Fitting a helical minibinder to pyridoxamine 5'-phosphate oxidase

A protein surface that mixes hydrocarbon with charged and hydrogen-bonding groups poses a problem for any partner. Covering nonpolar atoms is generally favorable, but each polar group buried alongside them loses its water and needs compensation. The site considered here, on pyridoxamine 5'-phosphate oxidase from a Deltaproteobacteria bacterium, spreads such a mixture over helices, strands and loops.

The target sequence is: MTKDEILSFVNANPVCFLATADGDTPHVRAMGMYRADDRGILIQLSTVKGMYREITANPKVELCFSGGGKVVRVSGAAEFIEDRALKEEVVKARPFLKGLVDAQGLDVIKVFRVANPVASVWTVDTNLQPAQFVKL

The binder, with 63 residues and two helices, starts as: GRILSFAEKLKILKDAWAEIDAAKEEVYKEYYETGALTEAEYKAKLSNLESIKIEAVYVLFGD

In silico complex, binder last:
């Protein structure tokens, strides 16, 4: 798959699993990716979650997306974007955040992009082949 | 900021899901009634709305 095909795939299958590290201990959880666009693959999270502390201490992350018989993994580094306009955009697109922001302030919302993203694609047809990596 | 109670989180979720379901109904009309969308556009819009429903659960009640 090309870079553009991979980006289209993750936007069509935005539910993913986000891997983080807590020292030597790996952690993973389900996430809804905000979107992938010219700013990168964008993940919204809340500062009250343990993963925020983990990512702050070690920004290395990996995302796993699946759909249509394909699995796409994207690894890179979380790079926080401290942009009020971006946070407001996300809250507008995700109305459930309004209650959280009303209670705890806008600073509870963090958005990161995946910096230096490298992707691999798995399908049944390529199962026995060495992984091929695409810089995104 | 204050900690949200379980009841407050549940109300936020139910209100968000109702709003998203209404948006899905508009996407349904856009495809089936007006023909404004391709099949690919329709599926993408529905997938995005569903992901927001799921993310609301993870943000409000997840780890």
């Amino acid at each position: 798959m090309t870079k553009d095909e991979i980006l289209s795939f993750v936007n069509a299958n935005p539910v993913c699993f986000l891997a983080t590290a807590d020292g030597d201990t790996p952690h993973v959880r389900a996430m809804g990716m905000y979107r992938a666009d010219d700013r990168g693959i964008l993940i919204q999270l809340s500062t009250v979650k343990g993963m925020y502390r983990e990512i702050t201490a070690n920004p290395k992350v990996e995302l796993c997306f699946s759909g249509g018989g394909k699995v796409v993994r994207v690894s890179g580094a979380a790079e926080f974007i401290e942009d009020r306009a971006l946070k407001e955009e996300v809250v507008k697109a995700r109305p459930f955040l309004k209650g959280l922001v009303d209670a705890q302030g806008l600073d509870v919302i963090k958005v990161f992009r995946v910096a230096n993203p490298v992707a691999s694609v798995w399908t049944v047809d390529t199962n026995l082949q060495p992984a091929q990596f695409v810089k995104l | 900021g204050r900690i949200l109670s379980f009841a407050e989180k549940l109300k936020i979720l139910k209100d968000a899901w109702a709003e998203i379901d209404a948006a899905k109904e508009e996407v349904y009309k856009e495809y089936y009634e007006t023909g404004a969308l391709t099949e690919a556009e329709y599926k993408a819009k529905l997938s995005n709305l569903e992901s927001i429903k799921i993310e609301a659960v993870y943000v409000l009640f997840g780890d």

All structures and outcomes described here are computed, and none has been tested by experiment. Each mutant is made from the best design so far and compared with it.

The first mutant, V59Q/D63P, alters the binder's second helix and its terminal residue. The starting design has no reliably placed pose, so neither old residue has contacts to describe. Predicted affinity improves greatly, and both mutations are carried forward. Q59 hydrogen-bonds to target Q44, makes a backbone hydrogen bond with K49 and rests against F96, while binder P63 grazes target R29, K49 and M51. The amide plausibly supplies a polar anchor that valine cannot, although the proline may contribute too.

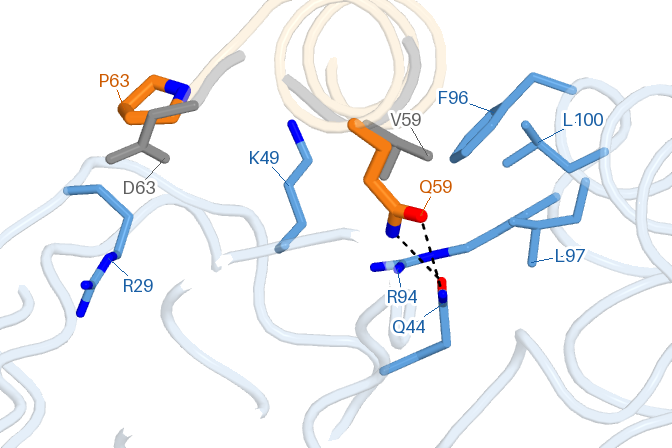
V59Q/D63P near target R29, Q44, K49 and F96, with old side chains gray, new ones orange and target residues blue. The close-ups each come from a single predicted structure, whose polar contacts are dashed; only those that persist from model to model count as bonds in the text.

W17Y/Y28R replaces two aromatic residues of the first helix, neither in steady contact with the target. Against the best design so far, predicted binding is about equivalent, and the pair is not kept. The new residues also make no lasting contact, which probably explains the indifference.

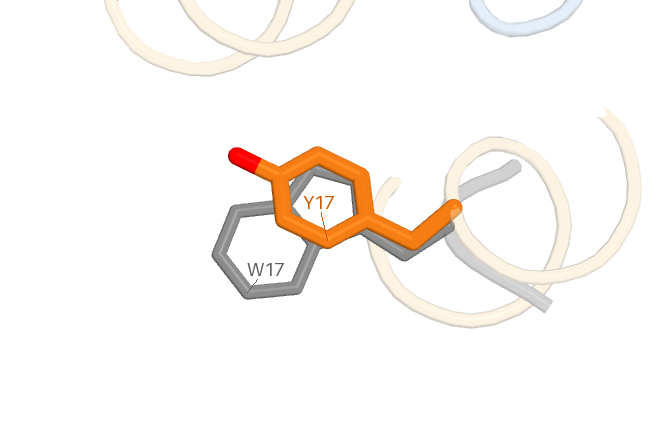
W17Y, with no target residue near enough to be drawn.

L4F/Q59L changes a loop leucine lying against target Q104 and the glutamine bonded to target Q44. Carrying these mutations, the binder is expected to attach far less firmly. F4 meets target L100, and L59 touches target F96 and L97, but the bond to Q44 is gone, as are first-helix contacts with target P95 and G99. Hydrocarbon seems a poor substitute for the amide, though F4 may share the blame.

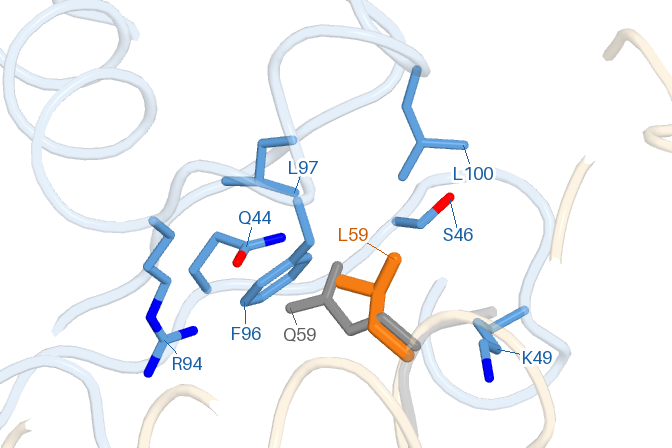
Q59L among target Q44, K49, F96 and L97.

In A56M/Y58F, the original alanine touches target F96 and the tyrosine lies on target A30 and M31. Swapping in the pair leaves a much weaker predicted binder. Both positions keep their partners, yet binder A16 and E19 leave target P95, and binder E55 leaves target F96. The larger methionine may wedge the surfaces apart, but loss of the tyrosine hydroxyl could also matter.

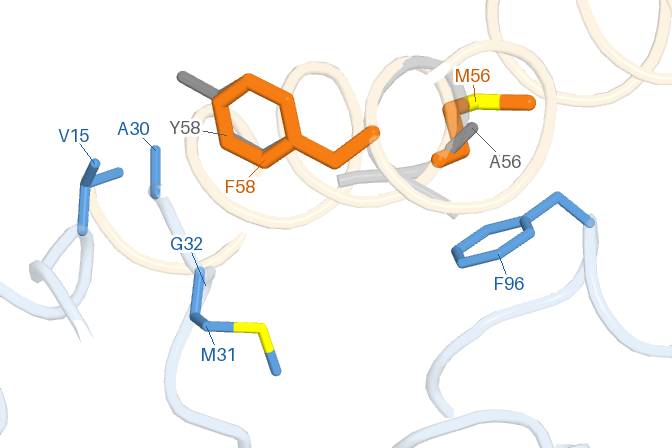
A56M/Y58F beside target A30, M31 and F96.

L4S/I52W replaces the leucine next to target Q104 and an isoleucine resting on target R94 and F96. The computed advantage goes to the best design so far, by a wide margin. S4 has no steady contact, while W52 reaches target Y34, A93 and R94 and hydrogen-bonds to the Y34 backbone. Elsewhere, contacts with target G99, L100 and Q104 disappear, suggesting that the binder shifts to accommodate the indole, loses a tether at its loop, or both.

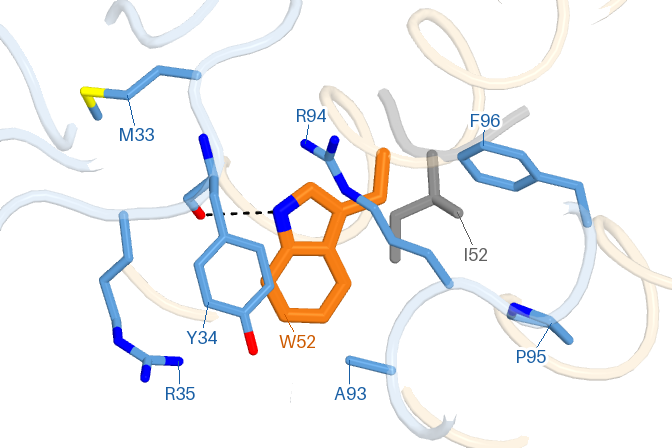
I52W near target Y34, A93, R94 and F96.

I12T/I52V shrinks two isoleucines, the first touching target F96 and G99, the second R94 and F96. Modelled affinity declines sharply. V52 retains its partners, but T12 loses target G99, and binder L60 loses target L100. A thinner nonpolar covering over this target helix is a likely cause.

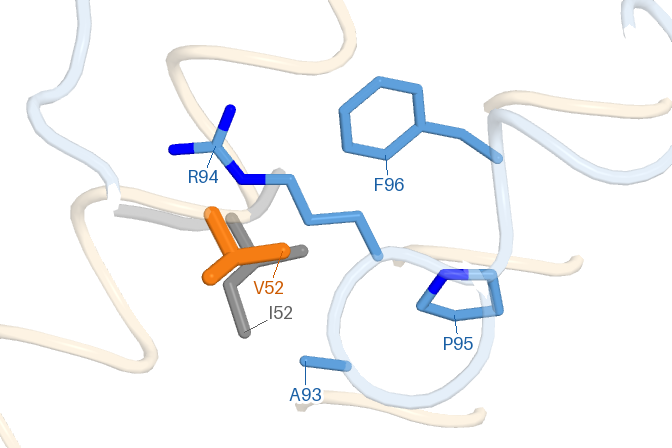
I52V beside target R94, P95 and F96.

E55M/A56G replaces an alanine touching target F96 and a glutamate that forms a salt bridge with target R94, hydrogen-bonds to the G32 backbone and also meets F96. Set against the best design so far, the mutant is predicted to bind better, and both mutations are kept. M55 lies on target P14, G32 and F96, G56 only brushes that phenylalanine, and binder Q59 gains target L97 and L100. Methionine may spare the cost of burying a charge, which even a salt bridge need not repay, while glycine may allow a closer approach.

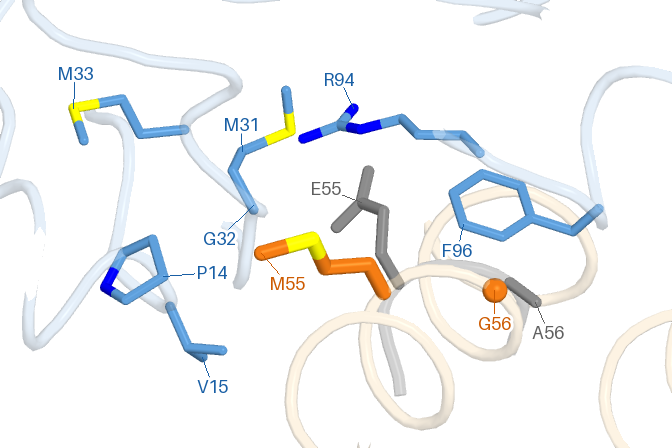
E55M/A56G among target P14, G32, R94 and F96.

R2K/I52R alters a loop arginine that makes a backbone hydrogen bond with target Q104, and the isoleucine on target F96. With these changes the binder is predicted to hold less firmly. K2 preserves the backbone bond, whereas R52 only skims target A93 and F96. Lost packing and a positive charge placed near target R94 are plausible reasons.

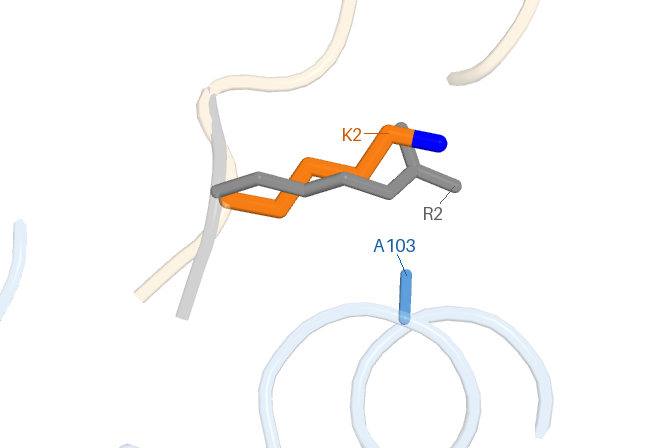
R2K near target A103.

S51N/I52L changes a serine in glancing contact with target P14 and V15, along with the same isoleucine on target F96. The exchange yields a stronger predicted binder, which becomes the best design so far. N51 settles against target P14 and V15, and L52 against R94 and P95, although binder I12 leaves target F96. Both new side chains appear to fit their surroundings more fully, and neither can be credited alone.

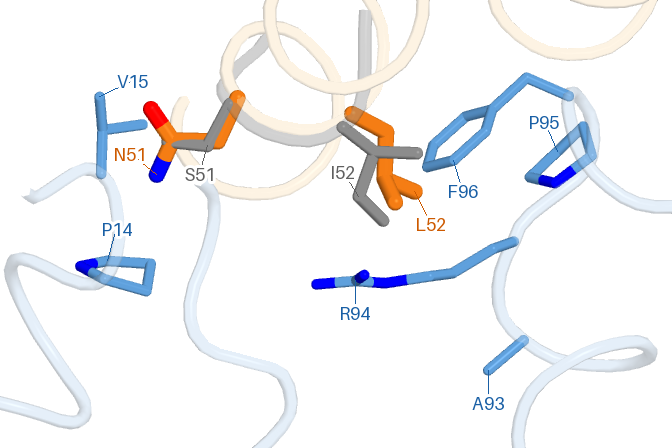
S51N/I52L beside target P14, V15, R94 and P95.

In I12L/L60F, the old isoleucine rests on target G99 and the old leucine just reaches target L100. The prediction favors the best design so far. L12 still meets target G99, F60 covers target F96 and L100, and binder Q59 gains a hydrogen bond to target S46. These added contacts do not explain the decline.

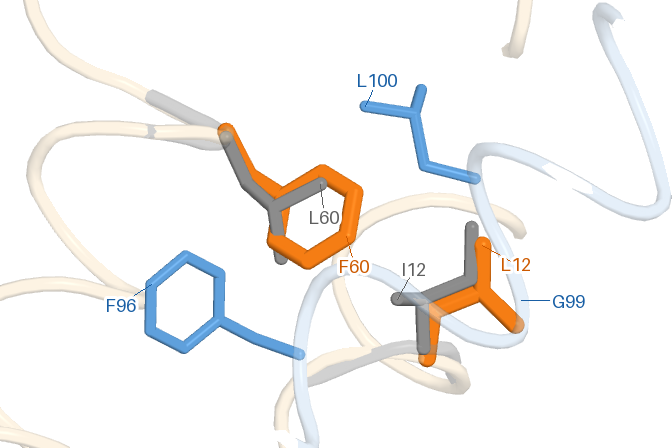
I12L/L60F near target F96, G99 and L100.

G1S/G56A replaces two glycines that lightly touch target Q104 and F96, respectively. Predicted affinity holds about steady, and the glycines stay. S1 remains marginal, and A56 makes fuller contact with target F96, while binder L52 loses target P95. Position 56 apparently accepts either small residue, hinting that the earlier gain owes more to M55 than to G56.

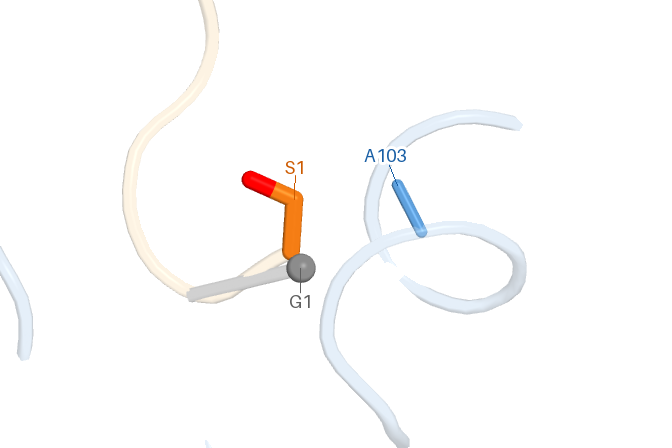
G1S near target A103.

I12V/Y58M alters the isoleucine on target G99 and the tyrosine on target A30 and M31. Relative to the best design so far, computed binding is worse. Both replacements keep those partners, and the backbone bond from position 58 to target K49 survives, but binder L52 slips from target P95. The smaller side chains may fill the same spaces less well.

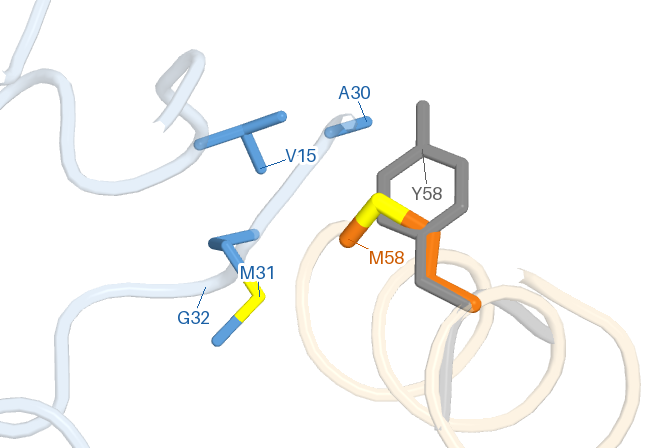
Y58M beside target V15, A30, M31 and G32.

E19I/L52R replaces a glutamate that touches target P95 and pairs with K98, and the leucine on target R94 and P95. Bearing both mutations, the binder is expected to attach much less firmly. I19 keeps target P95 but cannot form the salt bridge, R52 merely grazes target A93 and F96, and binder I20 leaves target P95. Arginine again seems ill suited here, and the missing ion pair probably adds to the cost.

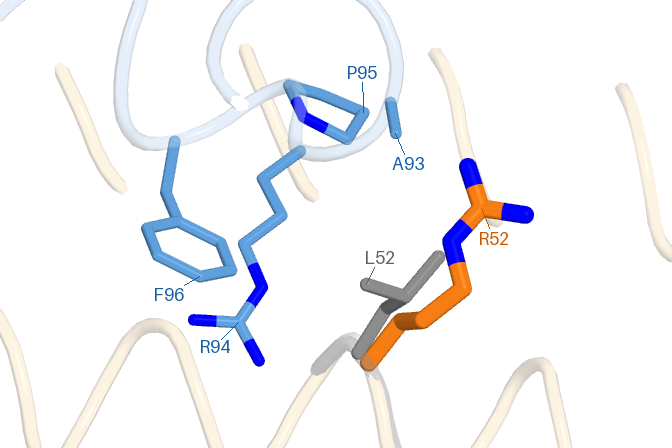
L52R among target A93, R94, P95 and F96.

R2N/Q59E changes the arginine with a backbone bond to target Q104 and the glutamine bonded to target Q44. Substituting them gives about as good a binder in the prediction, and neither mutation is adopted. The old contacts persist, with new hydrogen bonds from N2 to the target A103 backbone and from E59 to target S46. Glutamate resembles glutamine in shape and also accepts hydrogen bonds, so it may fill the same role, with any extra bonding offset by the cost of dehydrating a charge.

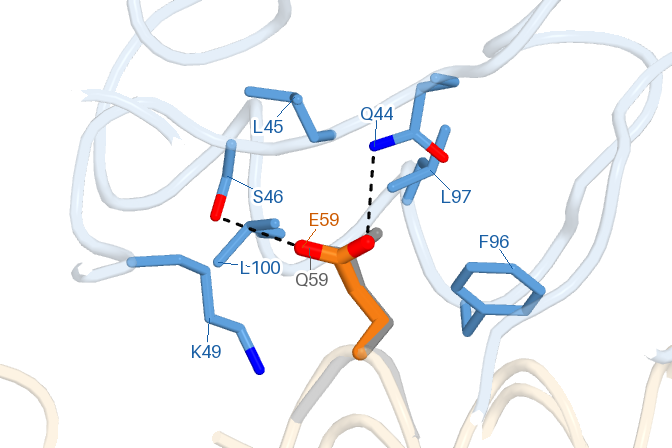
Q59E near target Q44, S46, K49 and F96.

Y58E/Q59R replaces the tyrosine on target A30 and M31 and the glutamine spanning target Q44, F96, L97 and L100. The modelled advantage lies heavily with the best design so far. E58 loses target M31. R59 bonds to the target Q44 backbone but gives up L97 and L100 and approaches the like charge of R94. Repulsion and poorer packing probably combine.

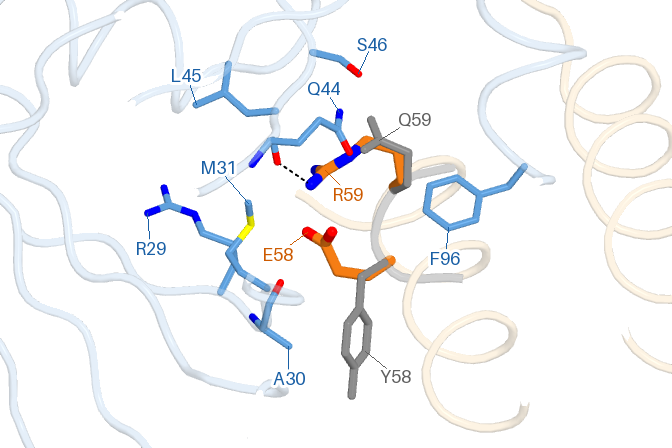
Y58E/Q59R beside target A30, M31, Q44 and F96.

Q59R/P63A changes that same glutamine and the terminal proline, which now rests on target R29. Predicted affinity falls steeply. R59 bonds to target S46 instead of Q44 and sits near the positive K49, whose backbone bonds with binder positions 58 and 59 both vanish. A63 loses target R29. A long cation seems hard to house between target K49 and R94, although neither mutant tests it alone.

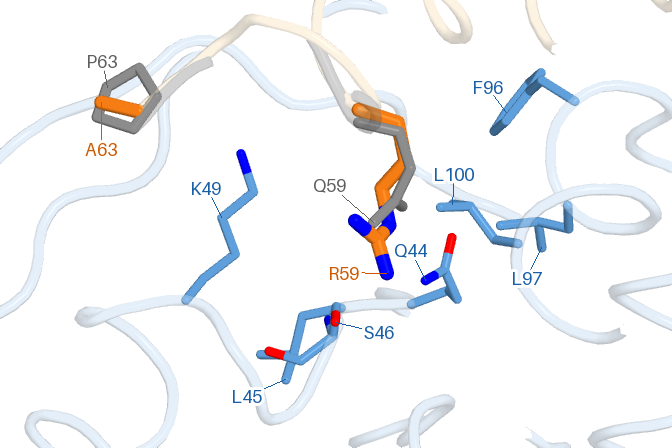
Q59R/P63A with target Q44, S46, K49 and F96.

L52W/Y58M alters the leucine on target R94 and P95 and the tyrosine on target A30 and M31. Compared with the best design so far, predicted binding is far worse. M58 keeps its partners, W52 lies on target A93 and P95, and binder E19 loses its salt bridge to target K98. The decline exceeds that of I12V/Y58M, suggesting that bulk at position 52 adds a penalty.

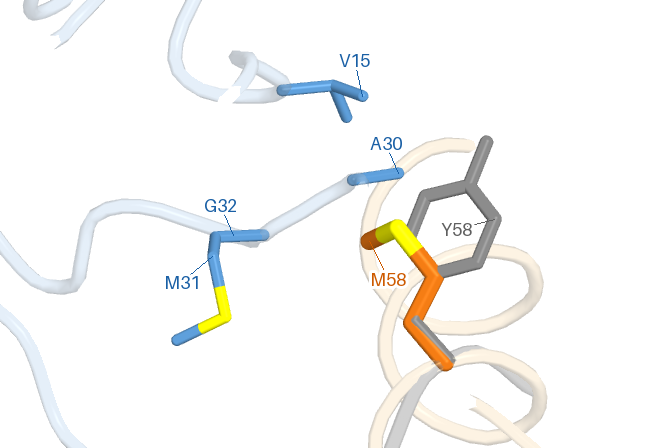
Y58M near target V15, A30, M31 and G32.

E19D/L52A shortens the glutamate paired with target K98 and the leucine on target R94 and P95. So modified, the binder is expected to attach less firmly. D19 has no steady contact, and A52 scarcely reaches target F96. Both seem too short to cross the gap, and aspartate's negative charge is apparently of little use without the reach.

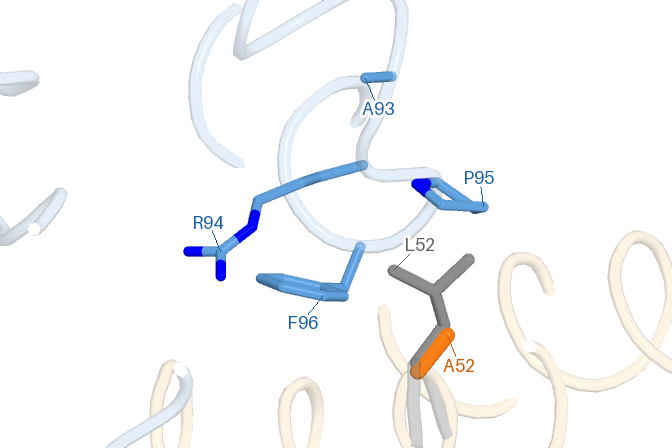
L52A beside target A93, R94, P95 and F96.

The best design overall carries S51N/I52L/E55M/A56G/V59Q/D63P. It has a confidently modelled interface and is predicted to bind far better than the start.

Its sequence is: GRILSFAEKLKILKDAWAEIDAAKEEVYKEYYETGALTEAEYKAKLSNLENLKIMGVYQLFGP

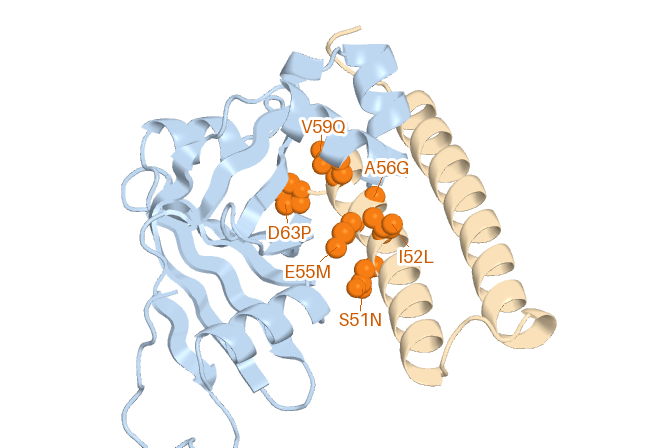
The whole final complex, with the target pale blue, the binder pale orange and side chains that differ from the start as orange spheres.

For this target, the predictions favor a largely nonpolar covering of the helix from P95 to L100, secured by a few well-placed polar groups. On the binder's second helix, position 59 suits glutamine or glutamate, which bond to target Q44 while lying along F96. Methionine at 55 spans target P14, G32 and F96, tyrosine at 58 covers A30 and M31, and asparagine at 51 meets P14 and V15. Position 52 does best with a medium aliphatic side chain such as leucine, and 56 with glycine or alanine. On the first helix, the favored residues are isoleucine at 12, against target G99, and glutamate at 19, long enough to reach target K98, with binder A16 and I20 beside target P95. Backbone hydrogen bonds to target Q104 and K49 hold the ends of the chain.

The predictions disfavor designs with arginine at 52 or 59, leucine at 59, added bulk at 52, 56 or 60, smaller side chains at 12, 19 or 52, or the tested replacements of Y58. These preferences are inferred from paired mutations, and they suggest that a new contact is worth little if it disturbs the fit elsewhere.